Target, an archaeal type IV restriction endonuclease Mrr domain-containing protein: MSRGSLIELASKYFRQNGYTIEKDAVLEGISGLPRKFDMVIRKGKEQHSVWIKDWKRTVGVNIVINMDKASEDVGFPKPVMISDKFSGHAKAYANRRGITLLSKRQILRMLG

Starting binder, a nanobody (VHH): QVQLVESGGGLVQPRGSLRLSCAASGFISSVALMSWYRQAPGKEREMVSTITTFNDRTNYSDSVKGRFTISRDNAKNTVYLHMNSLKPEDTAVYYCNAFTLDDEPWGQGTQVTVSS

Backbone model:
Amino acid sequence: MSRGSLIELASKYFRQNGYTIEKDAVLEGISGLPRKFDMVIRKGKEQHSVWIKDWKRTVGVNIVINMDKASEDVGFPKPVMISDKFSGHAKAYANRRGITLLSKRQILRMLG
Amino acid sequence: QVQLVESGGGLVQPRGSLRLSCAASGFISSVALMSWYRQAPGKEREMVSTITTFNDRTNYSDSVKGRFTISRDNAKNTVYLHMNSLKPEDTAVYYCNAFTLDDEPWGQGTQVTVSS
């Protein structure tokens, strides 16, 4: 689908589900490092850091691990990664850690 | 991969109640949406209810609104369909479905029969 960027689709999905969105968030980690997120989404007591990889290549496990570490550093226990495809190792890591991986295909299904 | 096992079907009187269960196993974090469908004899399979796994947003077909409730138990990776005020037209095989990152697996189904 070419009707909008993955960021725009994800924004629509999160807003329909009642989340407020802070785009291009930069938070200071406990480590003292600045941690960047494409979005931080909030609804009541829920808050989630979000990375969005709007590309054709498969997301590898190292990228998911890096997000997980950045999210832990800012105290956000349930990060979300959004992309088109994820490797088997990325899926296995996310499953063990309770990390949400969402694909464009899934977002489109849930928006329709 | 994700596997789904339904249970809880049976024979029930009109206006009775029944609870169906769907236990999910495997790469459950890959599942974005869990659904119940049903197929009555001679009819097409139809959506009954859905629930999102991220935030438990529910949806219902018009034929079951107000009578059926979908819910999840995250600790058990189980989705329930609580069916109340059952009618003979609810007689069907009820199927659990998951919409994952890669595929859309189905369970084997559980028979619900509401006597006339």

The target site included a largely hydrophobic patch around Tyr19, Ile41, His48 and Val80, and helices bearing Lys91, Asn95, Arg105, Gln106 and Arg109. The binder's CDR2 loop met the patch, while CDR1 and CDR3 lay against the helices. Numbering is sequential along each chain, not by an antibody scheme. All structures and outcomes below were predicted by computation, and none was tested experimentally.

## Round 1

Asn55Ile with Phe99Leu gave a predicted gain and became the working design. Ile55 gave up a hydrogen bond to target Asn17 but lay against both Asn17 and Tyr19. Leu99 lost the ring's contact with target Arg105 and added a backbone hydrogen bond to Gln106. Binder Glu104 gained a salt bridge to that arginine, perhaps because leucine left more room.

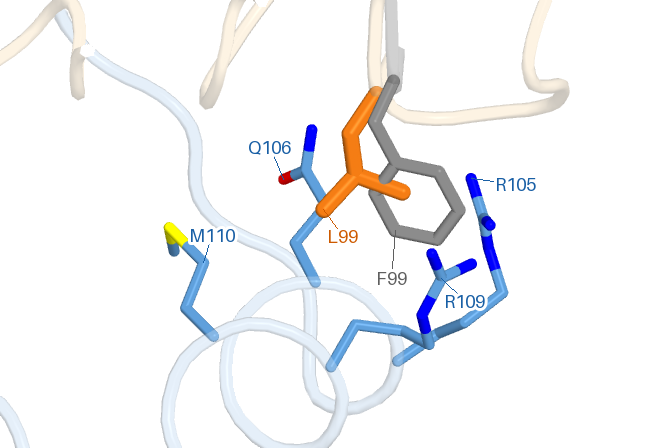
Phe99Leu, with the old side chain gray, the new one orange, and target Arg105, Gln106, Arg109 and Met110 blue. Each close-up shows one of several predicted models, with close polar atoms joined by dashes; the description keeps to bonds found in a majority of the models.

## Round 2

Phe27Tyr with Asp102Asn came out behind the working design in the prediction. The ring at 27 kept target Ala92 but exchanged Lys91 for Asn95. Neutral Asn102 lost the salt bridge to target Lys91, a plausible source of the decline.

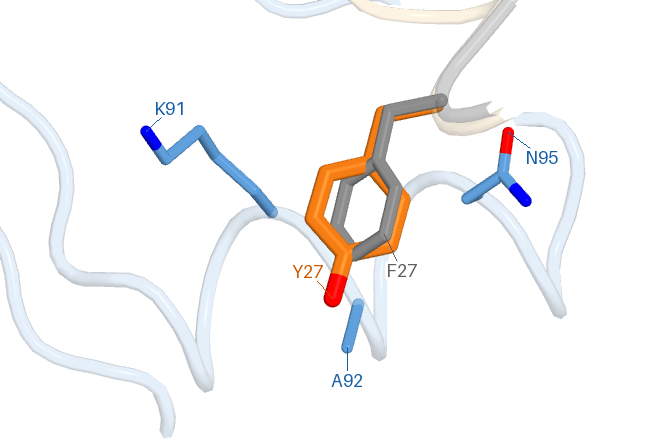
Phe27Tyr beside target Lys91, Ala92 and Asn95.

## Round 3

Predicted affinity was lower with Ser30His, Asp102Ile and Asp103Glu. His30 added contacts with target Lys91, Ala94 and Leu101, but neighbouring binder residues lost backbone hydrogen bonds to target Asn95. Ile102 also removed the bridge to target Lys91, while position 103 stayed peripheral.

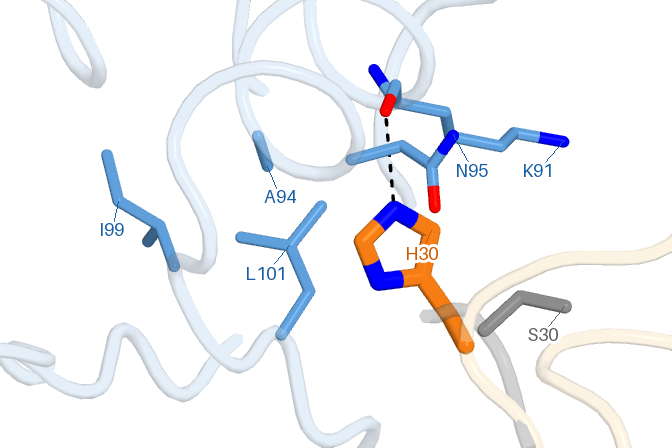
Ser30His among target Lys91, Ala94, Asn95 and Leu101.

## Round 4

Ser30Thr with Ile55Asp was superior by the score, and both were carried forward. Thr30, larger by a methyl group, reached target Lys91 while keeping its backbone hydrogen bond to Gln106. Asp55 stayed against target Tyr19 and formed a salt bridge with Lys43, suggesting that the patch's edge suited an acid.

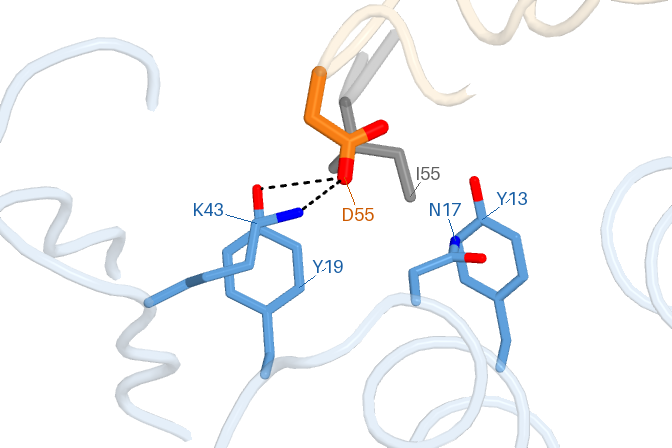
Ile55Asp near target Asn17, Tyr19 and Lys43.

## Round 5

Thr30Val, Arg57Gly and Asp102Tyr produced a large predicted loss. Val30 preserved threonine's contacts, but Gly57 gave up hydrogen bonds to target Gln16 and Asn17. Tyr102 bonded to the backbone of target Phe86 and rested on Lys91, yet could not replace the lost charge pair.

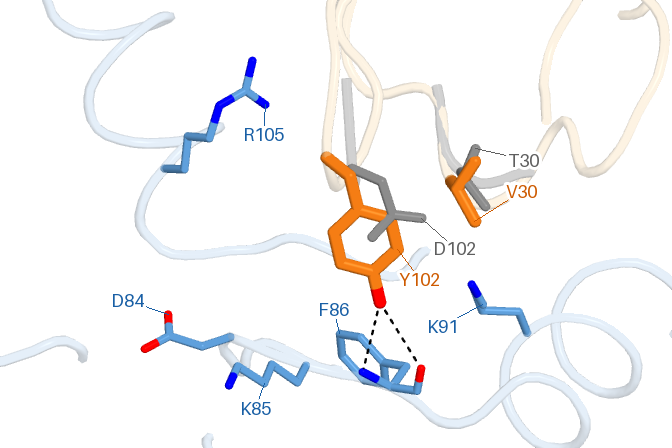
Asp102Tyr and Thr30Val with target Phe86, Lys91 and Arg105.

## Round 6

The modelled interaction got much weaker with Ala32His, Asp55Trp and Leu101Lys. No reliable binding arrangement emerged. Binder Leu101 had nestled among target Phe86, Lys91, Leu101 and Leu102, where a positive charge would probably be costly, although either new ring could also have interfered.

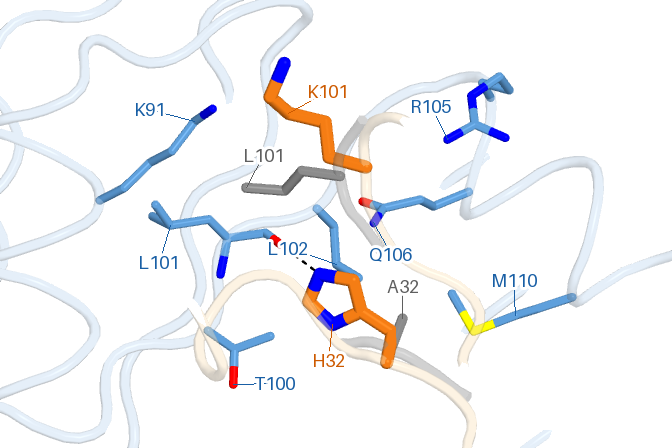
Leu101Lys and Ala32His with target Lys91, Leu102, Gln106 and Met110.

## Round 7

Val31Leu with Thr100Leu was far inferior by the score. Position 31 lost its faint contact with target Gln106, while Leu100 retained backbone hydrogen bonds to target Arg105 and Gln106. Binder Ser29 lost a bond to target Asn95, but such modest changes did not explain so large a drop.

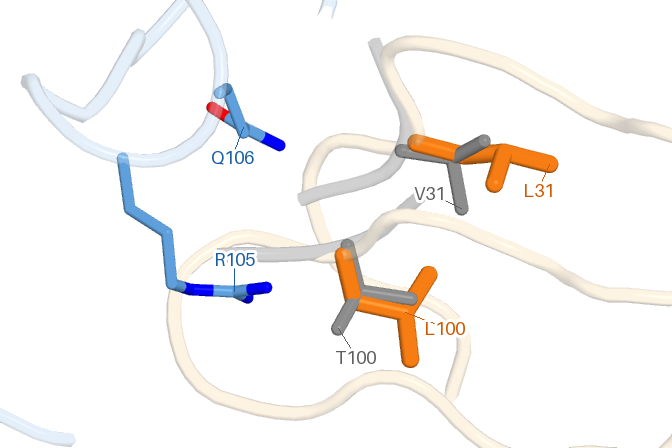
Thr100Leu and Val31Leu near target Arg105 and Gln106.

## Round 8

Thr30Asn and Val31Thr lowered predicted affinity. Asn30 no longer leaned on target Lys91, and Thr31, like valine, only grazed target Gln106. Binder Ser29 lost hydrogen bonds to target Asn95, suggesting that the more polar pair unsettled CDR1.

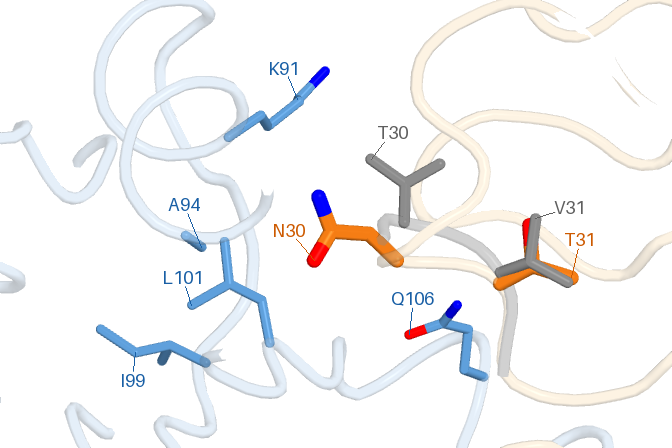
Thr30Asn and Val31Thr with target Lys91, Ala94 and Gln106.

## Round 9

Ile28Val, Ser29Asp and Leu99Arg came out far behind in the prediction. The variant could not be placed with confidence. Ser29 had hydrogen-bonded to target Asn95, and aspartate lacks its hydroxyl donor. Leu99 had lain against target Arg109, which might repel another arginine.

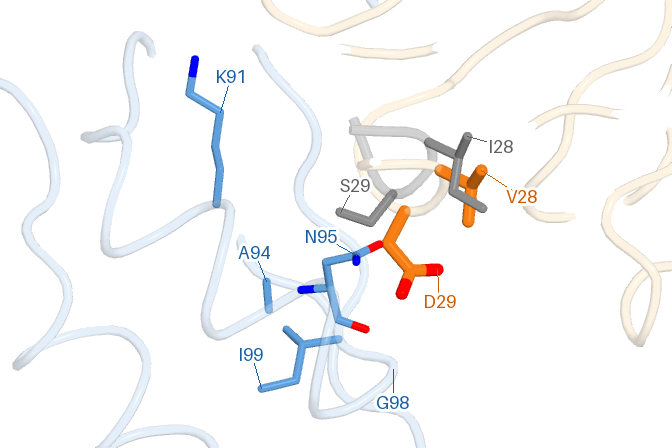
Ser29Asp and Ile28Val near target Ala94, Asn95 and Ile99.

## Round 10

Val31Tyr with Arg57Ser weakened the modelled interaction. Tyr31 reached target Thr100, Leu102 and Gln106, while Ser57 bonded to target Lys43 in place of Gln16 and Asn17. However, the binder shifted, losing Ser29 contacts with target Asn95 and bringing its Asp55 near the like charge of target Glu46.

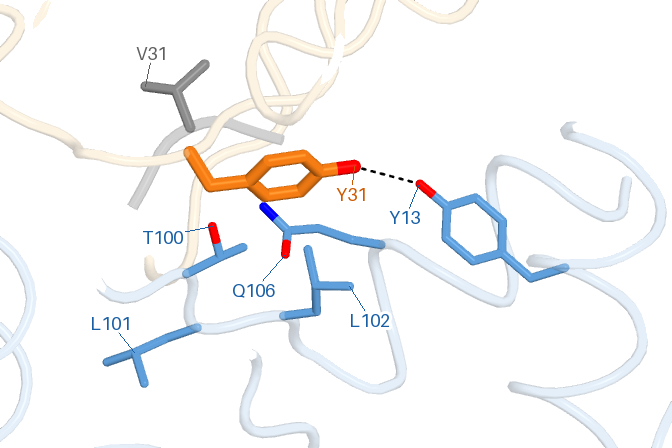
Val31Tyr beside target Thr100, Leu102 and Gln106.

## Round 11

Ser29Tyr, Phe54Thr and Leu101Val together gave a predicted loss. Tyr29 traded hydrogen bonds to target Asn95 for backbone pairing with target Leu101. Small, polar Thr54 largely vacated the hydrophobic patch. Val101 kept most of leucine's packing but lost contact with target Lys91 and the backbone bond to Arg105.

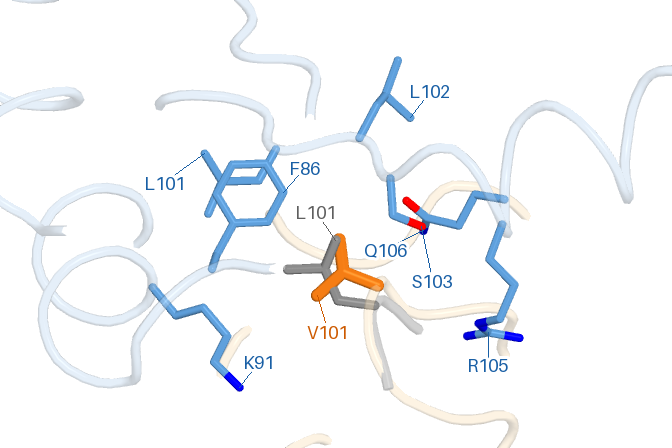
Leu101Val among target Phe86, Leu101, Leu102 and Ser103.

## Round 12

The variant with Asp55Asn and Leu101Met was inferior by the score. Asn55 replaced the salt bridge to target Lys43 with a hydrogen bond to Asn17. The more flexible Met101 occupied leucine's pocket but no longer touched target Lys91 or Gln106. Either change could have been responsible.

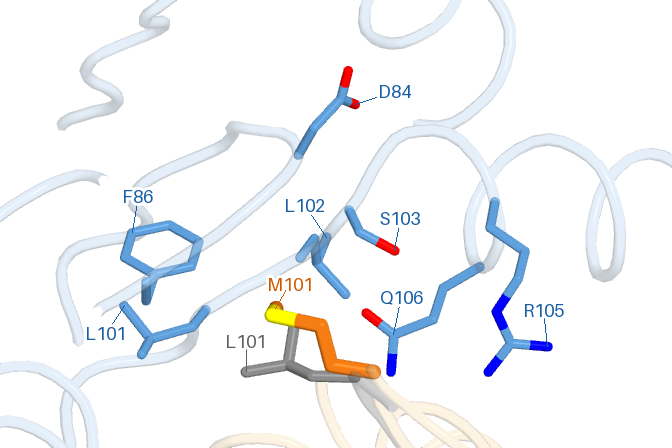
Leu101Met among target Phe86, Leu101, Ser103 and Arg105.

## Round 13

With Asp55Ile, Leu99Val and Leu101Arg, predicted affinity was much lower. No dependable pose was found. Isoleucine could not maintain the bridge to target Lys43, and arginine at 101, like lysine earlier, probably fitted poorly in a hydrophobic pocket flanked by positive charges.

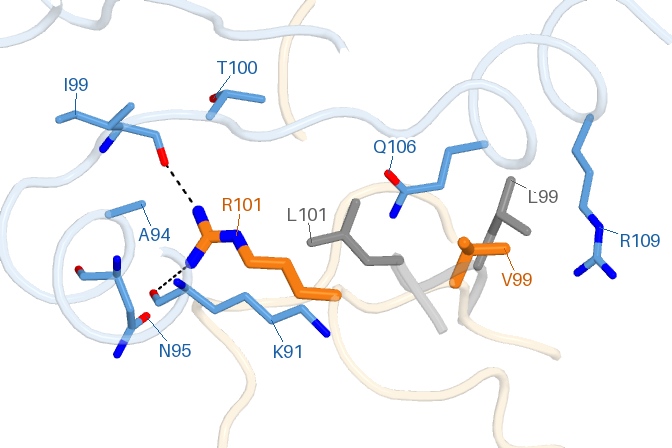
Leu101Arg and Leu99Val with target Lys91, Asn95, Gln106 and Arg109.

## Round 14

Phe54Leu, Leu101Val and Glu104Asp came out ahead in the prediction and entered the working design. Each shortened a side chain while keeping it hydrophobic or acidic. Leu54 covered less of the patch but held target Tyr19 and His48. Val101 made a backbone hydrogen bond to target Ser103 instead of Arg105, and Asp104 preserved the bridges to target Arg105 and Arg109. In CDR1, Gly26 gained a bond to target Asn95, and Ser29 to target Ala94. No mutation could be credited alone, and Val101 had also appeared in the round 11 loss.

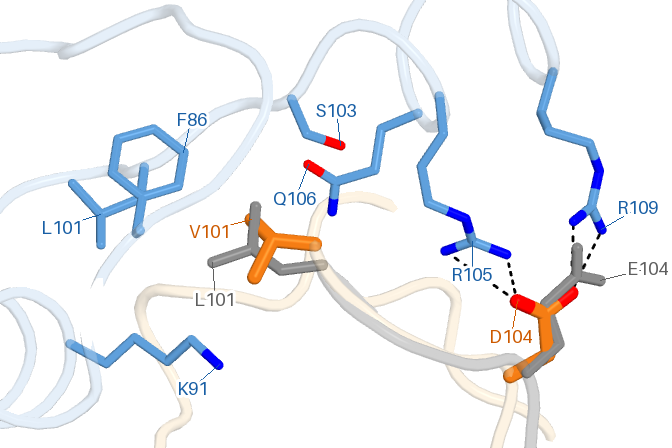
Leu101Val and Glu104Asp with target Phe86, Ser103, Arg105 and Arg109.

## Round 15

Val31Gln with Arg57His brought a large predicted loss. Gln31 gained a hydrogen bond to the backbone of target Ile99, and His57 stayed on target Asn17 without arginine's charge near Lys43. These apparent benefits may have been outweighed by a shift that parted binder Gly26 and Phe27 from target Lys91, Ala92 and Asn95.

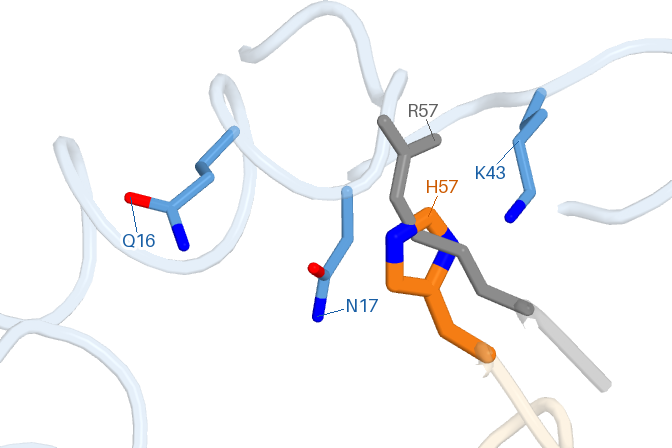
Arg57His near target Gln16, Asn17 and Lys43.

## Round 16

Gly26Phe, Thr30Ile and Asp104Thr made the modelled interaction much weaker. All three positions lost stable contact, including the salt bridges to target Arg105 and Arg109. CDR1 also lost backbone bonds to target Asn95, possibly because it could not accommodate the added bulk.

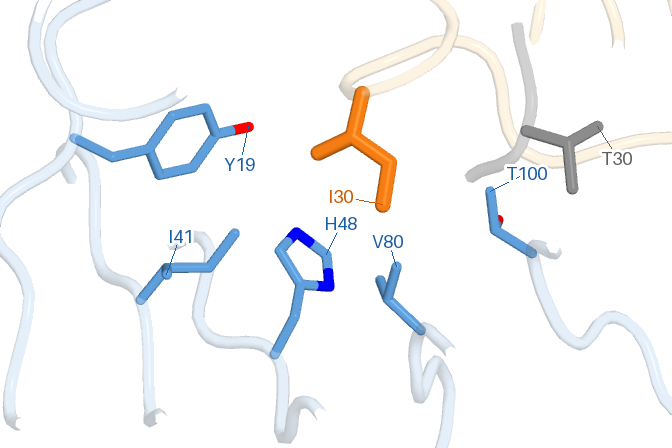
Thr30Ile with target Tyr19, Ile41, His48 and Val80, the old binder overlaid on the new pose.

## Round 17

By the score, Gly26Ile, Leu54Arg and Leu99Glu were far inferior. The binder's placement became uncertain. Leu54 had rested on target Tyr19 and His48, and Leu99 on target Gln106, Arg109 and Met110. Charged replacements probably disrupted that packing, even with a target arginine near the glutamate.

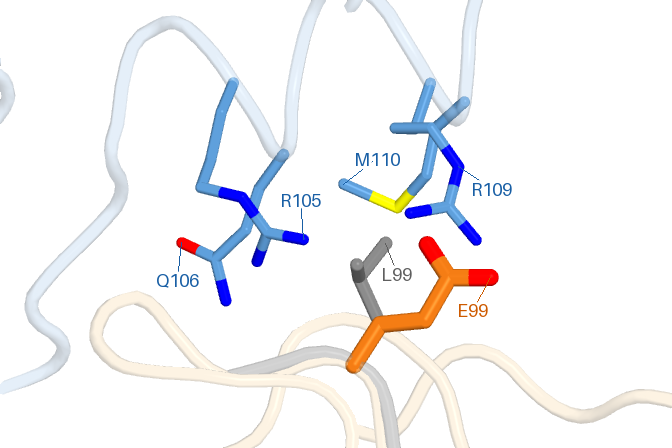
Leu99Glu with target Arg105, Gln106, Arg109 and Met110, the variant overlaid on the earlier design's pose.

## Round 18

Ser29Leu with Asp104Asn left predicted affinity lower. Leu29 gained packing along target Gly98 to Thr100 but lacked the hydroxyl that had bonded to the backbone of target Ala94 and Ile99. Asn104 still reached target Arg105 and Arg109, though with hydrogen bonds in place of salt bridges.

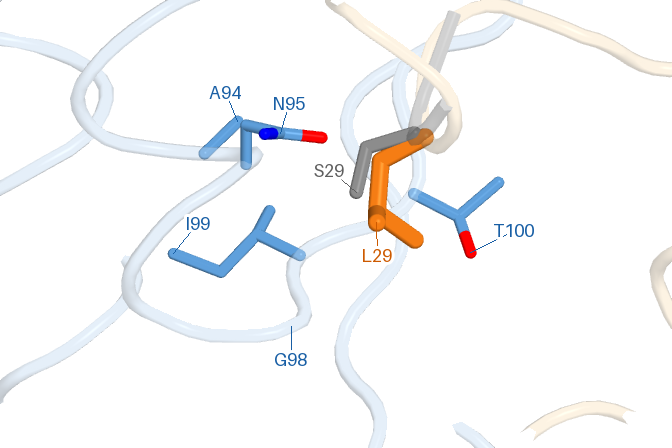
Ser29Leu beside target Ala94, Asn95, Gly98 and Ile99.

## Round 19

Leu54Val with Asp102Leu fell far behind in the prediction. No convincing complex was obtained. Valine may have been too short to span target Tyr19 and His48, and leucine could not supply the charge that had paired with target Lys91.

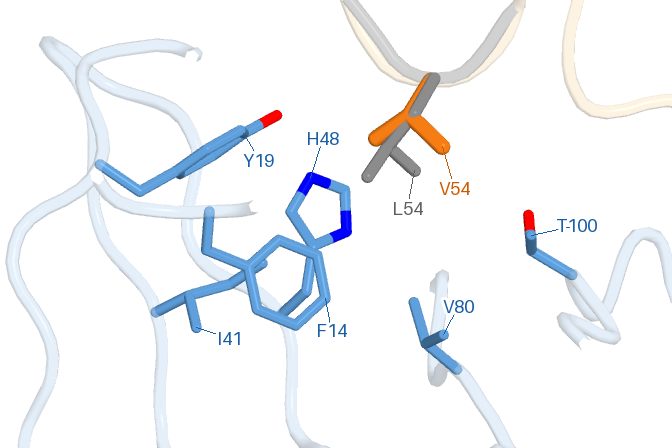
Leu54Val near target Tyr19, Ile41, His48 and Val80.

## Final design and target preferences

The best design came from round 14 and was far superior to the start by the score. It carried Ser30Thr, Phe54Leu, Asn55Asp, Phe99Leu, Leu101Val and Glu104Asp.

Final sequence: QVQLVESGGGLVQPRGSLRLSCAASGFISTVALMSWYRQAPGKEREMVSTITTLDDRTNYSDSVKGRFTISRDNAKNTVYLHMNSLKPEDTAVYYCNALTVDDDPWGQGTQVTVSS

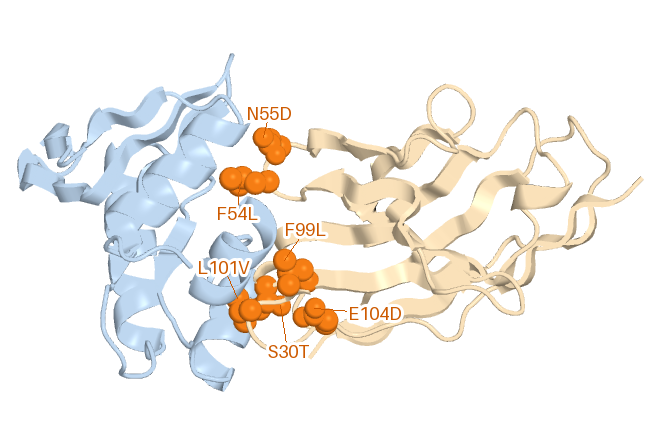
The final complex, with the target pale blue, the binder pale orange, and side chains that differ from the start as orange spheres.

Because mutations always came in groups, preferences at single positions remained inferences. The predictions favored acids at binder positions 55, 102 and 104, facing target Lys43, Lys91 and the Arg105/Arg109 pair, respectively. They also favored moderately sized hydrophobic residues: leucine at 54 on the target's Tyr19 patch, leucine at 99 against target Gln106 and Arg109, and valine or leucine at 101 beside target Phe86. In CDR1, they favored small residues at 26 and 29 to 32, with Phe27 packed on the helix, the Ser29 hydroxyl bonded to the target backbone, and the loop's own backbone bonded to target Asn95 and Gln106.

The predictions disfavored designs that placed charge at 54, 99 or 101, removed the paired acids, replaced Arg57 or added bulk to CDR1, where new side-chain contacts repeatedly came at the expense of existing hydrogen bonds.